User: The target is a bacterial ABM domain-containing protein: MVTKGLYVAFEAKPGLEGAVADFLKAGLSIVNKERDTTAWFALEMGPAKFGIFDVFEKEDGRDFHLNGDLAKLLFSRADELFSSPPVVQKLDVIASKLP

The starting antibody Fv, numbered sequentially along each chain: VH: EVQLVESGGGLVQPGGSLRLSCAASEITYGNPTMRWVRQAPGKGLEWVSDINLWDITDYADSVKGRFSISRDNSKNTMYLQMSDLRAEDTAVYYCARLVVEGLSSSQVWGQGTTVTVSS VL: DIQMTQSPASLSASVGDRVTISCQASQDVVYFLNWYQHKPGRAPKLLIFDASKLETGVPSRFSGSGSGTHFTLTISSLQPEDIATYYCLQFVTSSHTFGGGTKVEIK

Backbone model:
Amino acid sequence: MVTKGLYVAFEAKPGLEGAVADFLKAGLSIVNKERDTTAWFALEMGPAKFGIFDVFEKEDGRDFHLNGDLAKLLFSRADELFSSPPVVQKLDVIASKLP
Amino acid sequence: EVQLVESGGGLVQPGGSLRLSCAASEITYGNPTMRWVRQAPGKGLEWVSDINLWDITDYADSVKGRFSISRDNSKNTMYLQMSDLRAEDTAVYYCARLVVEGLSSSQVWGQGTTVTVSS
Amino acid sequence: DIQMTQSPASLSASVGDRVTISCQASQDVVYFLNWYQHKPGRAPKLLIFDASKLETGVPSRFSGSGSGTHFTLTISSLQPEDIATYYCLQFVTSSHTFGGGTKVEIK
């Protein structure tokens, strides 16, 4: 049962929308190695707007993800790819339905 | 144009300590990802350590527990504190960072500082 | 750690020759691979980032290709100033690793 969530929102620099989308698609291969990340979604939210939504059973899994390879790679490249720093929101999941 | 200058290298005995500095020529916004890379005599490049915009640090297995990366944004300077130095730590140490200028970005490298660990 | 194997370890070519250097990863690095040029007494220089993208100010004779586990750096027409050692770097994991380098010389 998932109890913790993370939502990260960001906007691509003009002309870099494709590069951001490619980066997020590549991110699936990286996050699939994270056993405690229960579900992970890369989102298109508008012409240049993207997000990541993911959920965890416990805070420990969220902390591992935030210190994981994908998170480090995302933030190390933020100045290159994004119009502004990514906005990170830690969430408590109050209700969920998963397969 | 940002330039990086390493300093603090020198001759040190095995087991000794040394602190390297990497000073940027210009103040920039944010907490850029910064990195140390070294090259031992006759060897290739070896990644040593990173510090990201969240101040999360990572280290090569060969230096974990002995080296500590940090930065002081008020001085526009990154540091590598090296402890329990060994002969195999002898190398030229380079610092690097991502630089964003307007809509473009690039990697900037310093010219290196030499550390020699010898008895 | 992901091991990066470069080949050849060294090569010698004439001015104007097409030069190809390869880099093999022990695990999938997707496209998170950079190529660097390093001349003795100089700072390393980024040439190619994200496997195939040319860094600003780098001559167009340099190009990169590949994904996954096999990557190449190509110099379409070798110039005297291209004498250097070339390195690939994977950065898909937080424990980044360089290849062993390829030394390029002029005949």

All structures and effects here are computed, so a prediction, not an assay, decides each verdict.

Heavy Asp58 forms a salt bridge with target Lys72, and light Phe91 rests on target Leu73. With heavy D58I/light F91Y, is binding tightened or loosened?

Advisor: Greatly loosened, by the look of the prediction. No reliable pose emerges, so the cause is unclear, though tyrosine's hydroxyl may fit poorly against a leucine. The start remains the template.

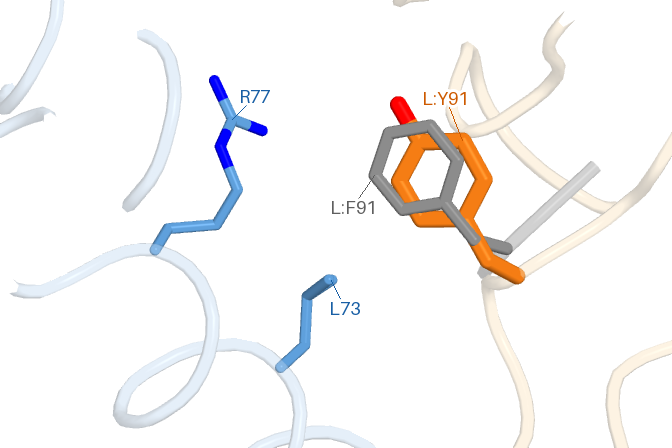
Light F91Y near target Leu73 and Arg77, with the old side chain gray, the new orange and the target blue. Throughout, dashed lines are the polar contacts of just the one model drawn; some don't hold up in repeat predictions, and the text doesn't count them.

User: Heavy Ser105 grazes target Glu80, light Lys53 grazes target Ala19, and light Thr93 meets target Asp69. What verdict would you give heavy S105T/light K53R/T93R?

Advisor: Unfavourable; predicted binding drops sharply, leaving no trustworthy pose. Arginine might seem suited to an aspartate, but could be too long here.

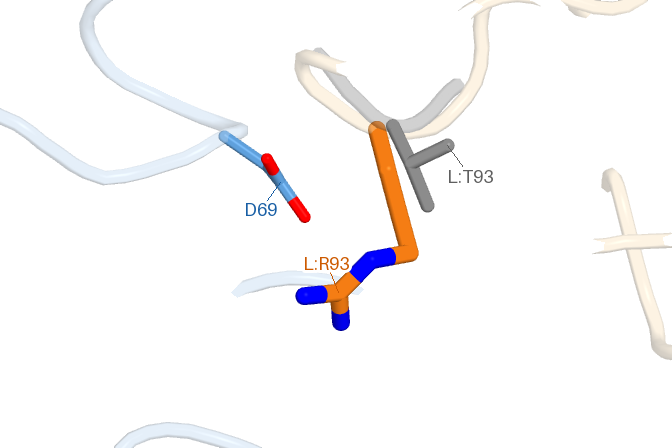
Light T93R near target Asp69, overlaid on the template's pose.

User: Heavy Trp54 covers target Phe75 and Val88, heavy Ile56 brushes target Leu66, Asn67 and Lys72, and heavy Leu98 has no stable contact. Would I regret ordering heavy W54Y/I56N/L98Y?

Advisor: Not really; predicted binding is about unchanged. Heavy Tyr54 keeps only target Phe75, heavy Asn56 loses touch, and heavy Tyr98 skims target Glu80. New hydrogen bonds from heavy Thr33 and light Tyr31 to the target backbone may compensate. The template stays.

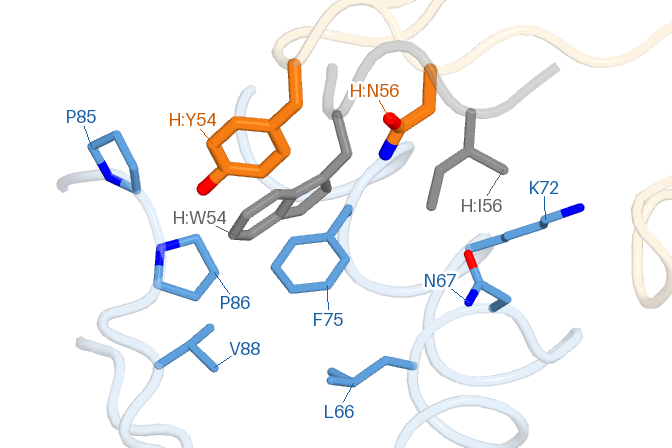
Heavy W54Y/I56N near target Lys72, Phe75 and Val88.

User: Heavy Asn52 grazes target Lys72. Light Val30 touches target Ala26, while light Tyr31 lies on target Asp22 and Ala26 and hydrogen-bonds to target Phe23's backbone. Before I order heavy N52V/light V30H/Y31F, does it hurt binding?

Advisor: No, it is predicted to help greatly, and becomes the template. Heavy Val52 settles on target Phe75 and Ser76, light His30 adds target Ser29, and light Phe31 keeps the packing without the hydrogen bond. Heavy Asn31 and Thr33 gain hydrogen bonds to target Asp79 and Ser76, and heavy Leu53 reaches target Pro85. Nonpolar valine plausibly suits the target's aromatic ring, but the three mutations share the credit.

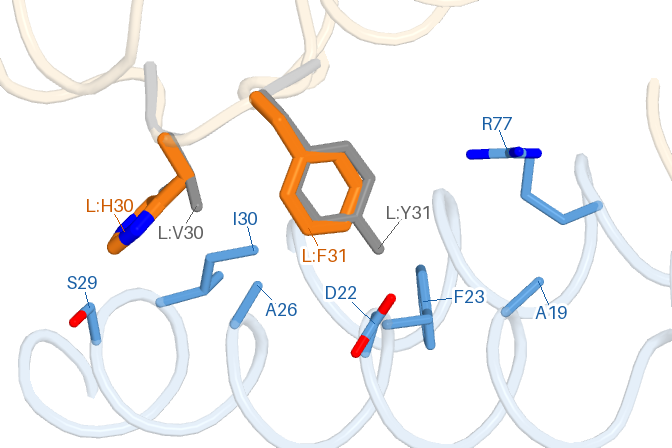
Light Y31F/V30H near target Asp22, Phe23, Ala26 and Ser29.

User: Heavy Leu53 sits against target Phe75, Pro85 and Pro86, and heavy Ile56 against target Lys72 and Phe75. What's the effect of heavy L53S/I56L?

Advisor: Negative, as modelled. Heavy Ser53 still touches target Phe75 and hydrogen-bonds to its backbone but leaves both prolines, while heavy Leu56 keeps only target Lys72. Heavy Trp54 and light Thr93 also lose packing. The hydrogen bond probably cannot repay the lost nonpolar contact.

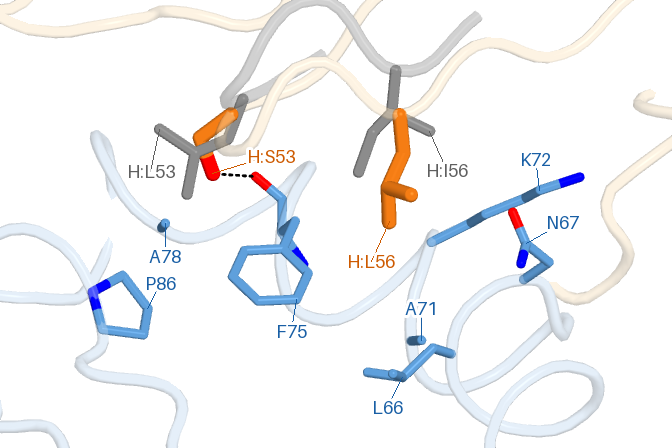
Heavy L53S/I56L near target Lys72, Phe75 and Pro86.

User: Heavy Gln107 has no lasting contact, and light His30 lies on target Ala26 and Ser29. Consider heavy Q107W/light H30F. Does it raise, lower or preserve binding?

Advisor: It lowers predicted binding. Heavy Trp107 stays off the target, light Phe30 trades target Ala26 for Ile30, and heavy Leu53 loses target Pro85. The nonpolar ring may suit the surroundings of a serine less well than histidine does.

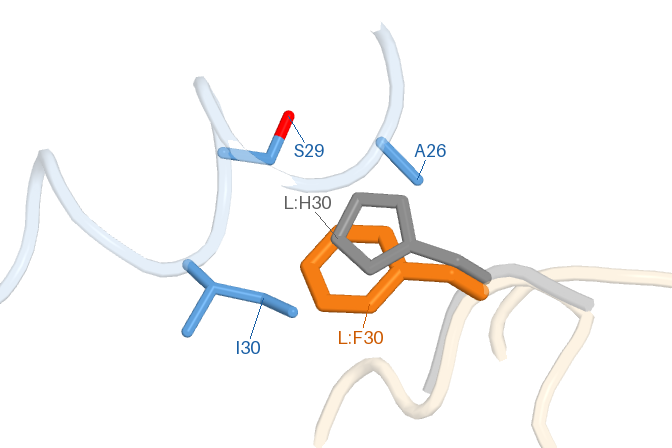
Light H30F near target Ala26, Ser29 and Ile30.

User: Heavy Leu53 covers target Phe75, Pro85 and Pro86, heavy Leu103 meets target Lys13 and Pro14, and light Phe49 skims target Glu80. Does heavy L53F/L103N/light F49R tighten or loosen binding?

Advisor: It loosens it, going by the prediction. Heavy Phe53 adds target Ala78, heavy Asn103 touches target Leu16 and hydrogen-bonds to target Pro14's backbone, and light Arg49 forms a salt bridge with target Glu80. Heavy Leu98 loses its packing on that glutamate, but the contacts don't readily explain the decline.

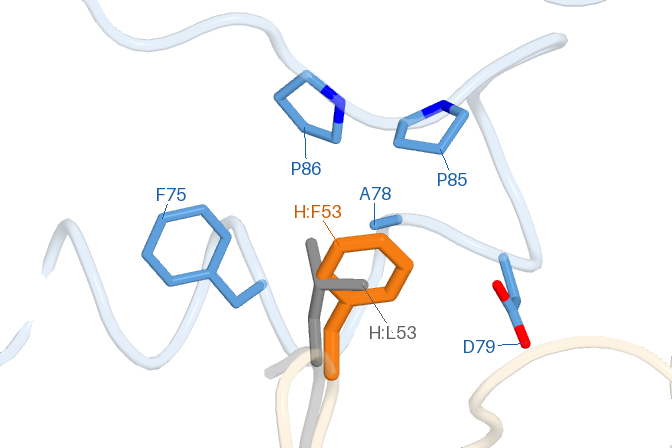
Heavy L53F near target Phe75, Ala78, Pro85 and Pro86.

User: Light Phe31 rests on target Asp22 and Ala26, and light Phe32 on target Phe23, Ala26 and Leu73. What's your verdict on light F31H/F32H?

Advisor: Unfavourable; expected binding falls steeply, with no dependable pose. Two smaller, more polar rings probably cover this largely hydrophobic patch poorly.

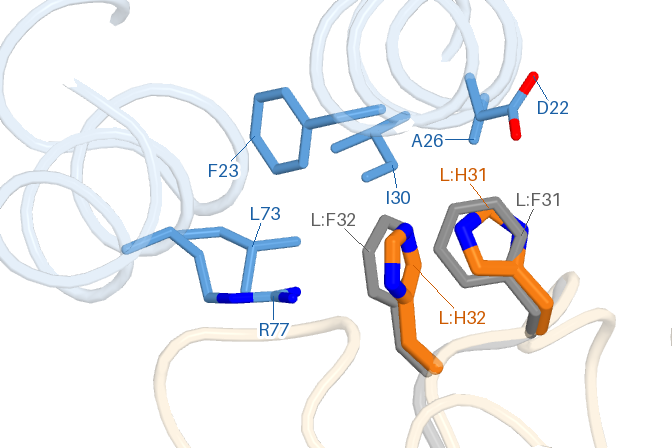
Light F32H/F31H near target Asp22, Phe23, Ala26 and Leu73, overlaid on the template's pose.

User: Heavy Leu53 and Ile56 flank target Phe75, and heavy Leu98 leans on target Glu80. Is heavy L53H/I56N/L98V something I'd regret ordering?

Advisor: Probably; predicted binding gets much worse, and the placement is uncertain. Heavy I56N appeared earlier in a neutral mutant, so the other mutations or the changed template may matter. Two polar neighbours may be too much for target Phe75.

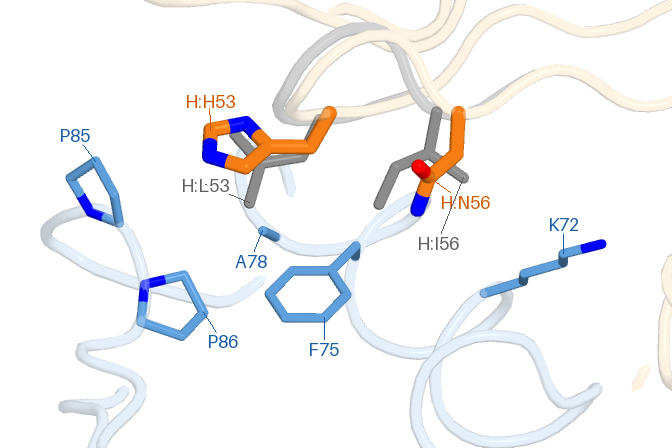
Heavy L53H/I56N near target Lys72, Phe75, Pro85 and Pro86.

User: Heavy Leu53 contacts target Phe75, Pro85 and Pro86, and light Phe31 target Asp22 and Ala26. Light Asp50 pairs with target Arg77, close to target Glu80's like charge. Before heavy L53F/light F31Y/D50Y goes on the order sheet, does it hurt binding?

Advisor: Yes, modelled binding suffers badly, without a credible pose. Light Tyr31 merely restores the starting residue, so the removed salt bridge and the extra bulk are likelier suspects.

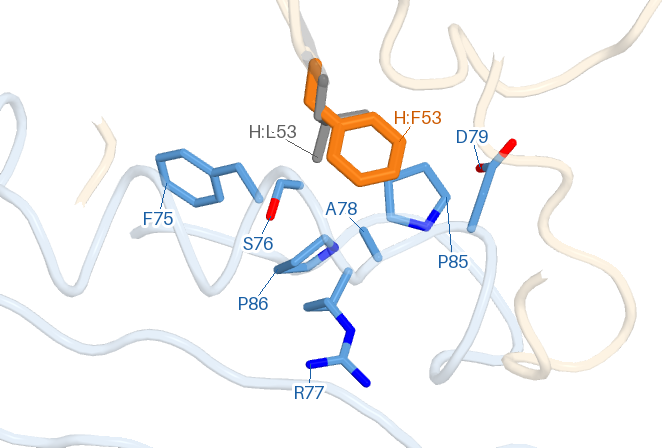
Heavy L53F near target Phe75, Pro85 and Pro86, overlaid on the template's pose.

User: With heavy Leu53 and light Phe31 making those same contacts, what does heavy L53A/light F31P do to binding?

Advisor: Negative, and strongly so in the prediction. No pose is convincing. Both mutations shrink nonpolar side chains, and proline may also distort the light-chain loop.

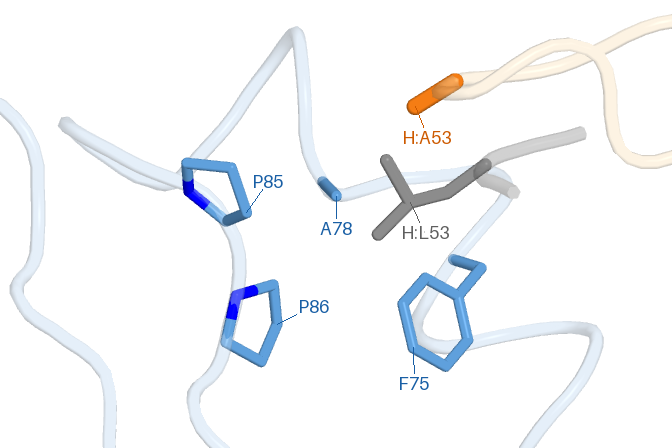
Heavy L53A near target Phe75, Pro85 and Pro86.

User: Heavy Val52 touches target Phe75 and Ser76, heavy Trp54 spans target Phe75, Pro86 and Val88, and light His30 meets target Ala26 and Ser29. Does heavy V52A/W54F/light H30G raise, lower or preserve binding?

Advisor: It lowers predicted binding substantially, leaving the pose unresolved. All three residues shrink, which probably strips packing from both chains at once.

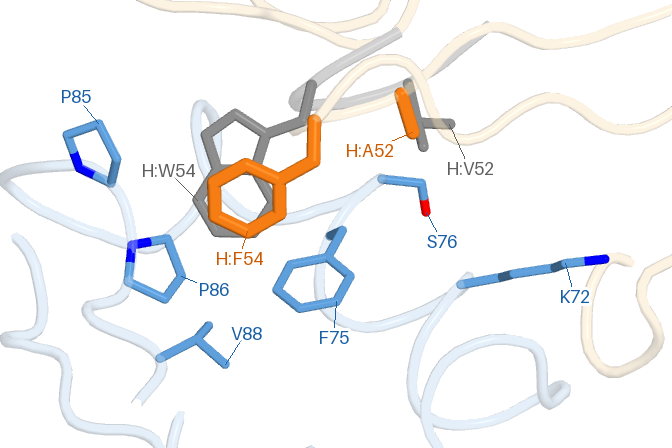
Heavy W54F/V52A near target Phe75, Ser76, Pro86 and Val88.

User: Heavy Val52 sits on target Phe75 and Ser76, light Lys53 brushes target Ala19, and light Phe91 meets target Leu73. With heavy V52L/light K53E/F91W, is binding tightened or loosened?

Advisor: Much loosened, the prediction suggests, with no reliable pose. The larger leucine and tryptophan may crowd the interface, though the charge reversal could also contribute.

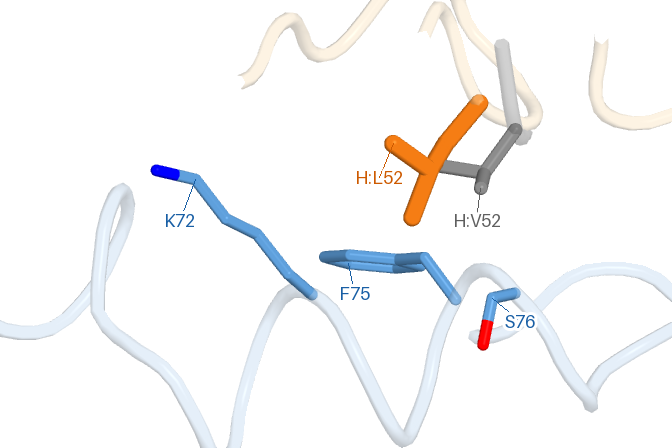
Heavy V52L near target Lys72, Phe75 and Ser76.

User: Heavy Gly30 grazes target Asp79, and heavy Asp58 has its salt bridge with target Lys72. What verdict does heavy G30N/D58Q get?

Advisor: Neutral; predicted binding is about flat, and the template stays. Heavy Asn30 remains peripheral, and heavy Gln58 rests on target Lys72 without the charge pairing, so that salt bridge seems dispensable.

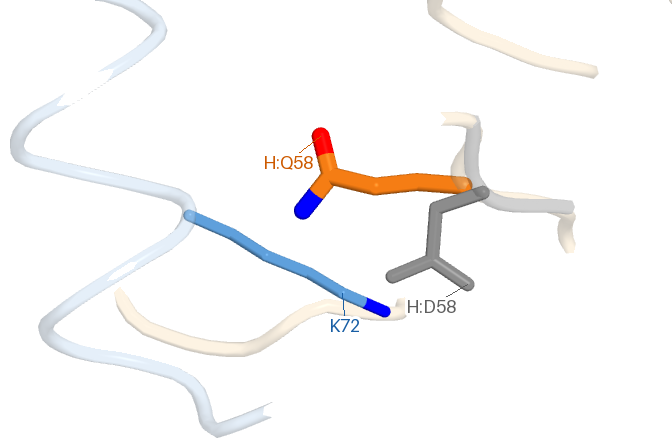
Heavy D58Q near target Lys72.

User: Heavy Leu98 contacts target Glu80, and light Phe91 contacts target Leu73. Would I regret heavy L98I/light F91I?

Advisor: Not really; expected binding hardly moves, so the template stands. Heavy Ile98 keeps its contact, light Ile91 only skims target Leu73, and light Asp50 is no longer close to target Glu80. Light position 91 may tolerate shrinking better than growing.

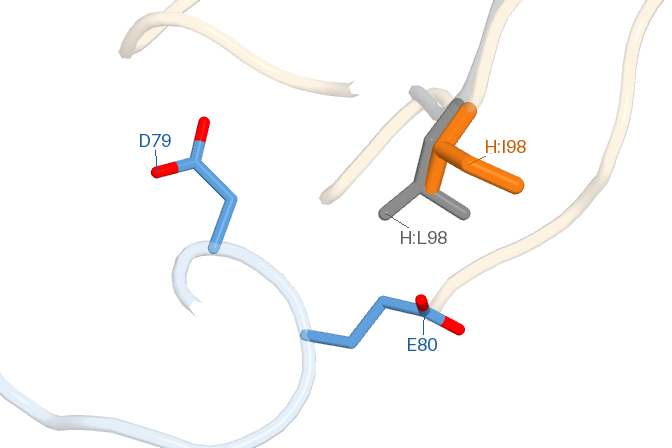
Heavy L98I near target Asp79 and Glu80.

User: Heavy Asp58 pairs with target Lys72, and heavy Leu103 lies on target Lys13 and Pro14. Before I order heavy D58S/L103V, does it hurt binding?

Advisor: No, it is predicted to help, and becomes the template. Heavy Ser58 only brushes target Lys72, and heavy Val103 keeps just target Lys13, but heavy Thr57's backbone gains a hydrogen bond to target Lys72. The small serine may make room for it, although neither mutation is tested alone.

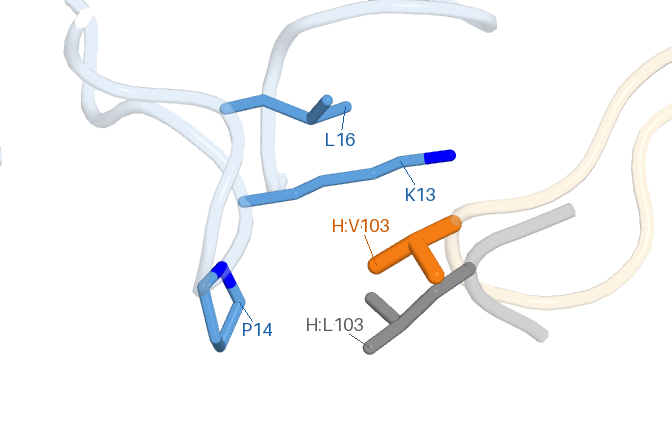
Heavy L103V near target Lys13, Pro14 and Leu16.

User: Heavy Leu53 covers target Phe75, Pro85 and Pro86, heavy Leu98 meets target Glu80, and light Ser94 hydrogen-bonds to target Asp69 through backbone and side chain. What's the effect of heavy L53F/L98Q/light S94R?

Advisor: Negative, as computed. Heavy Phe53 adds target Ala78, and heavy Gln98 hydrogen-bonds to target Glu80. Light Arg94 keeps the backbone bond to target Asp69 but loses the side-chain one, reaching target Asn67, Gly68 and Lys72. That lysine gains heavy Asp50, Val52 and Ser58 as partners but loses heavy Ile56 and Thr57, while heavy Trp54 leaves target Pro86. The rearrangement may cost more than it adds.

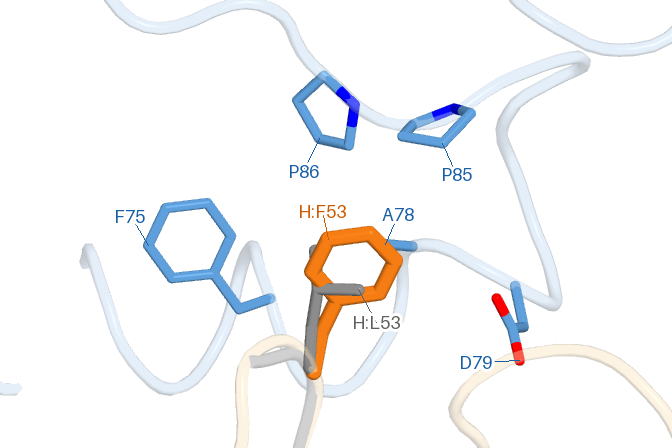
Heavy L53F near target Phe75, Ala78, Pro85 and Pro86.

User: Heavy Tyr29 grazes target Asp79, and light Ser95 makes no consistent contact. Consider heavy Y29S/light S95R. Is binding raised, lowered or preserved?

Advisor: Roughly preserved, in the prediction. Heavy Ser29 still grazes target Asp79 and light Arg95 stays clear, so both positions seem peripheral. The template is unchanged.

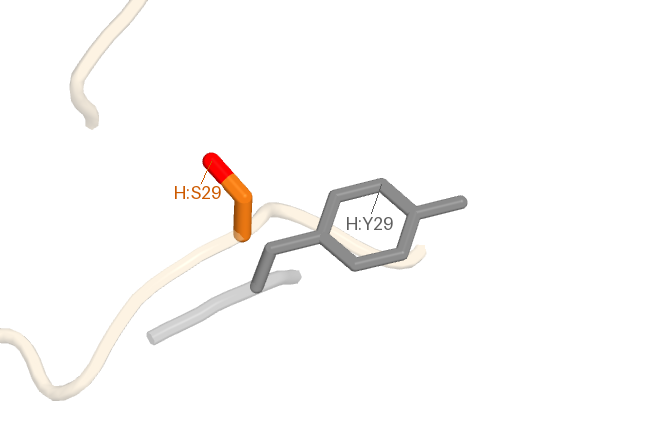
Heavy Y29S, with no target residue near enough to draw.

User: Which design is best overall, and what does this target want?

Advisor: The best carries heavy N52V/D58S/L103V/light V30H/Y31F. It has a confidently modelled interface and is predicted to bind far better than the start: VH: EVQLVESGGGLVQPGGSLRLSCAASEITYGNPTMRWVRQAPGKGLEWVSDIVLWDITSYADSVKGRFSISRDNSKNTMYLQMSDLRAEDTAVYYCARLVVEGVSSSQVWGQGTTVTVSS VL: DIQMTQSPASLSASVGDRVTISCQASQDVHFFLNWYQHKPGRAPKLLIFDASKLETGVPSRFSGSGSGTHFTLTISSLQPEDIATYYCLQFVTSSHTFGGGTKVEIK

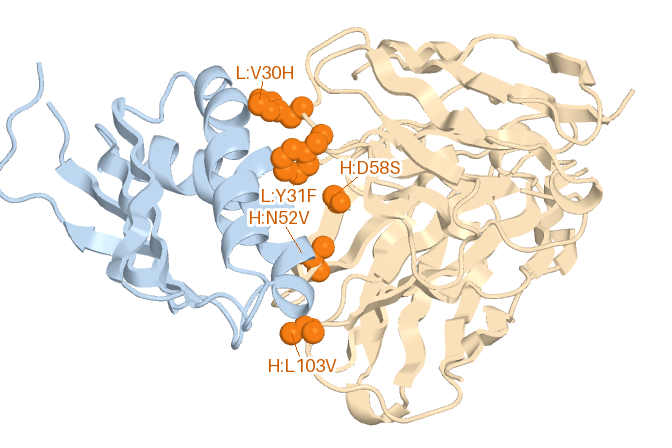
The final complex, target pale blue and binder pale orange, with side chains that differ from the start as orange spheres.

The predictions favour covering two largely hydrophobic patches, though grouped mutations make each position's preference an inference. Around target Phe75, Pro85, Pro86 and Val88, they favour compact heavy Val52, aliphatic Leu53 and Ile56, and aromatic Trp54. Across target Phe23, Ala26, Ile30 and Leu73, they favour light Phe31, Phe32 and Val92, with phenylalanine or isoleucine at light 91 and His30 beside target Ser29.

Polar contacts frame these patches: light Asp50 with target Arg77, small light Thr93 and Ser94 at target Asp69, and heavy Thr57's backbone with target Lys72, next to a small heavy Ser58.

The predictions argue against shrinking several packing residues together, making them polar, enlarging light 91, or putting arginine at light 93 or 94. Every mutant replacing heavy Leu53 also fares worse, and extra hydrogen bonds or salt bridges do not reliably improve predicted binding.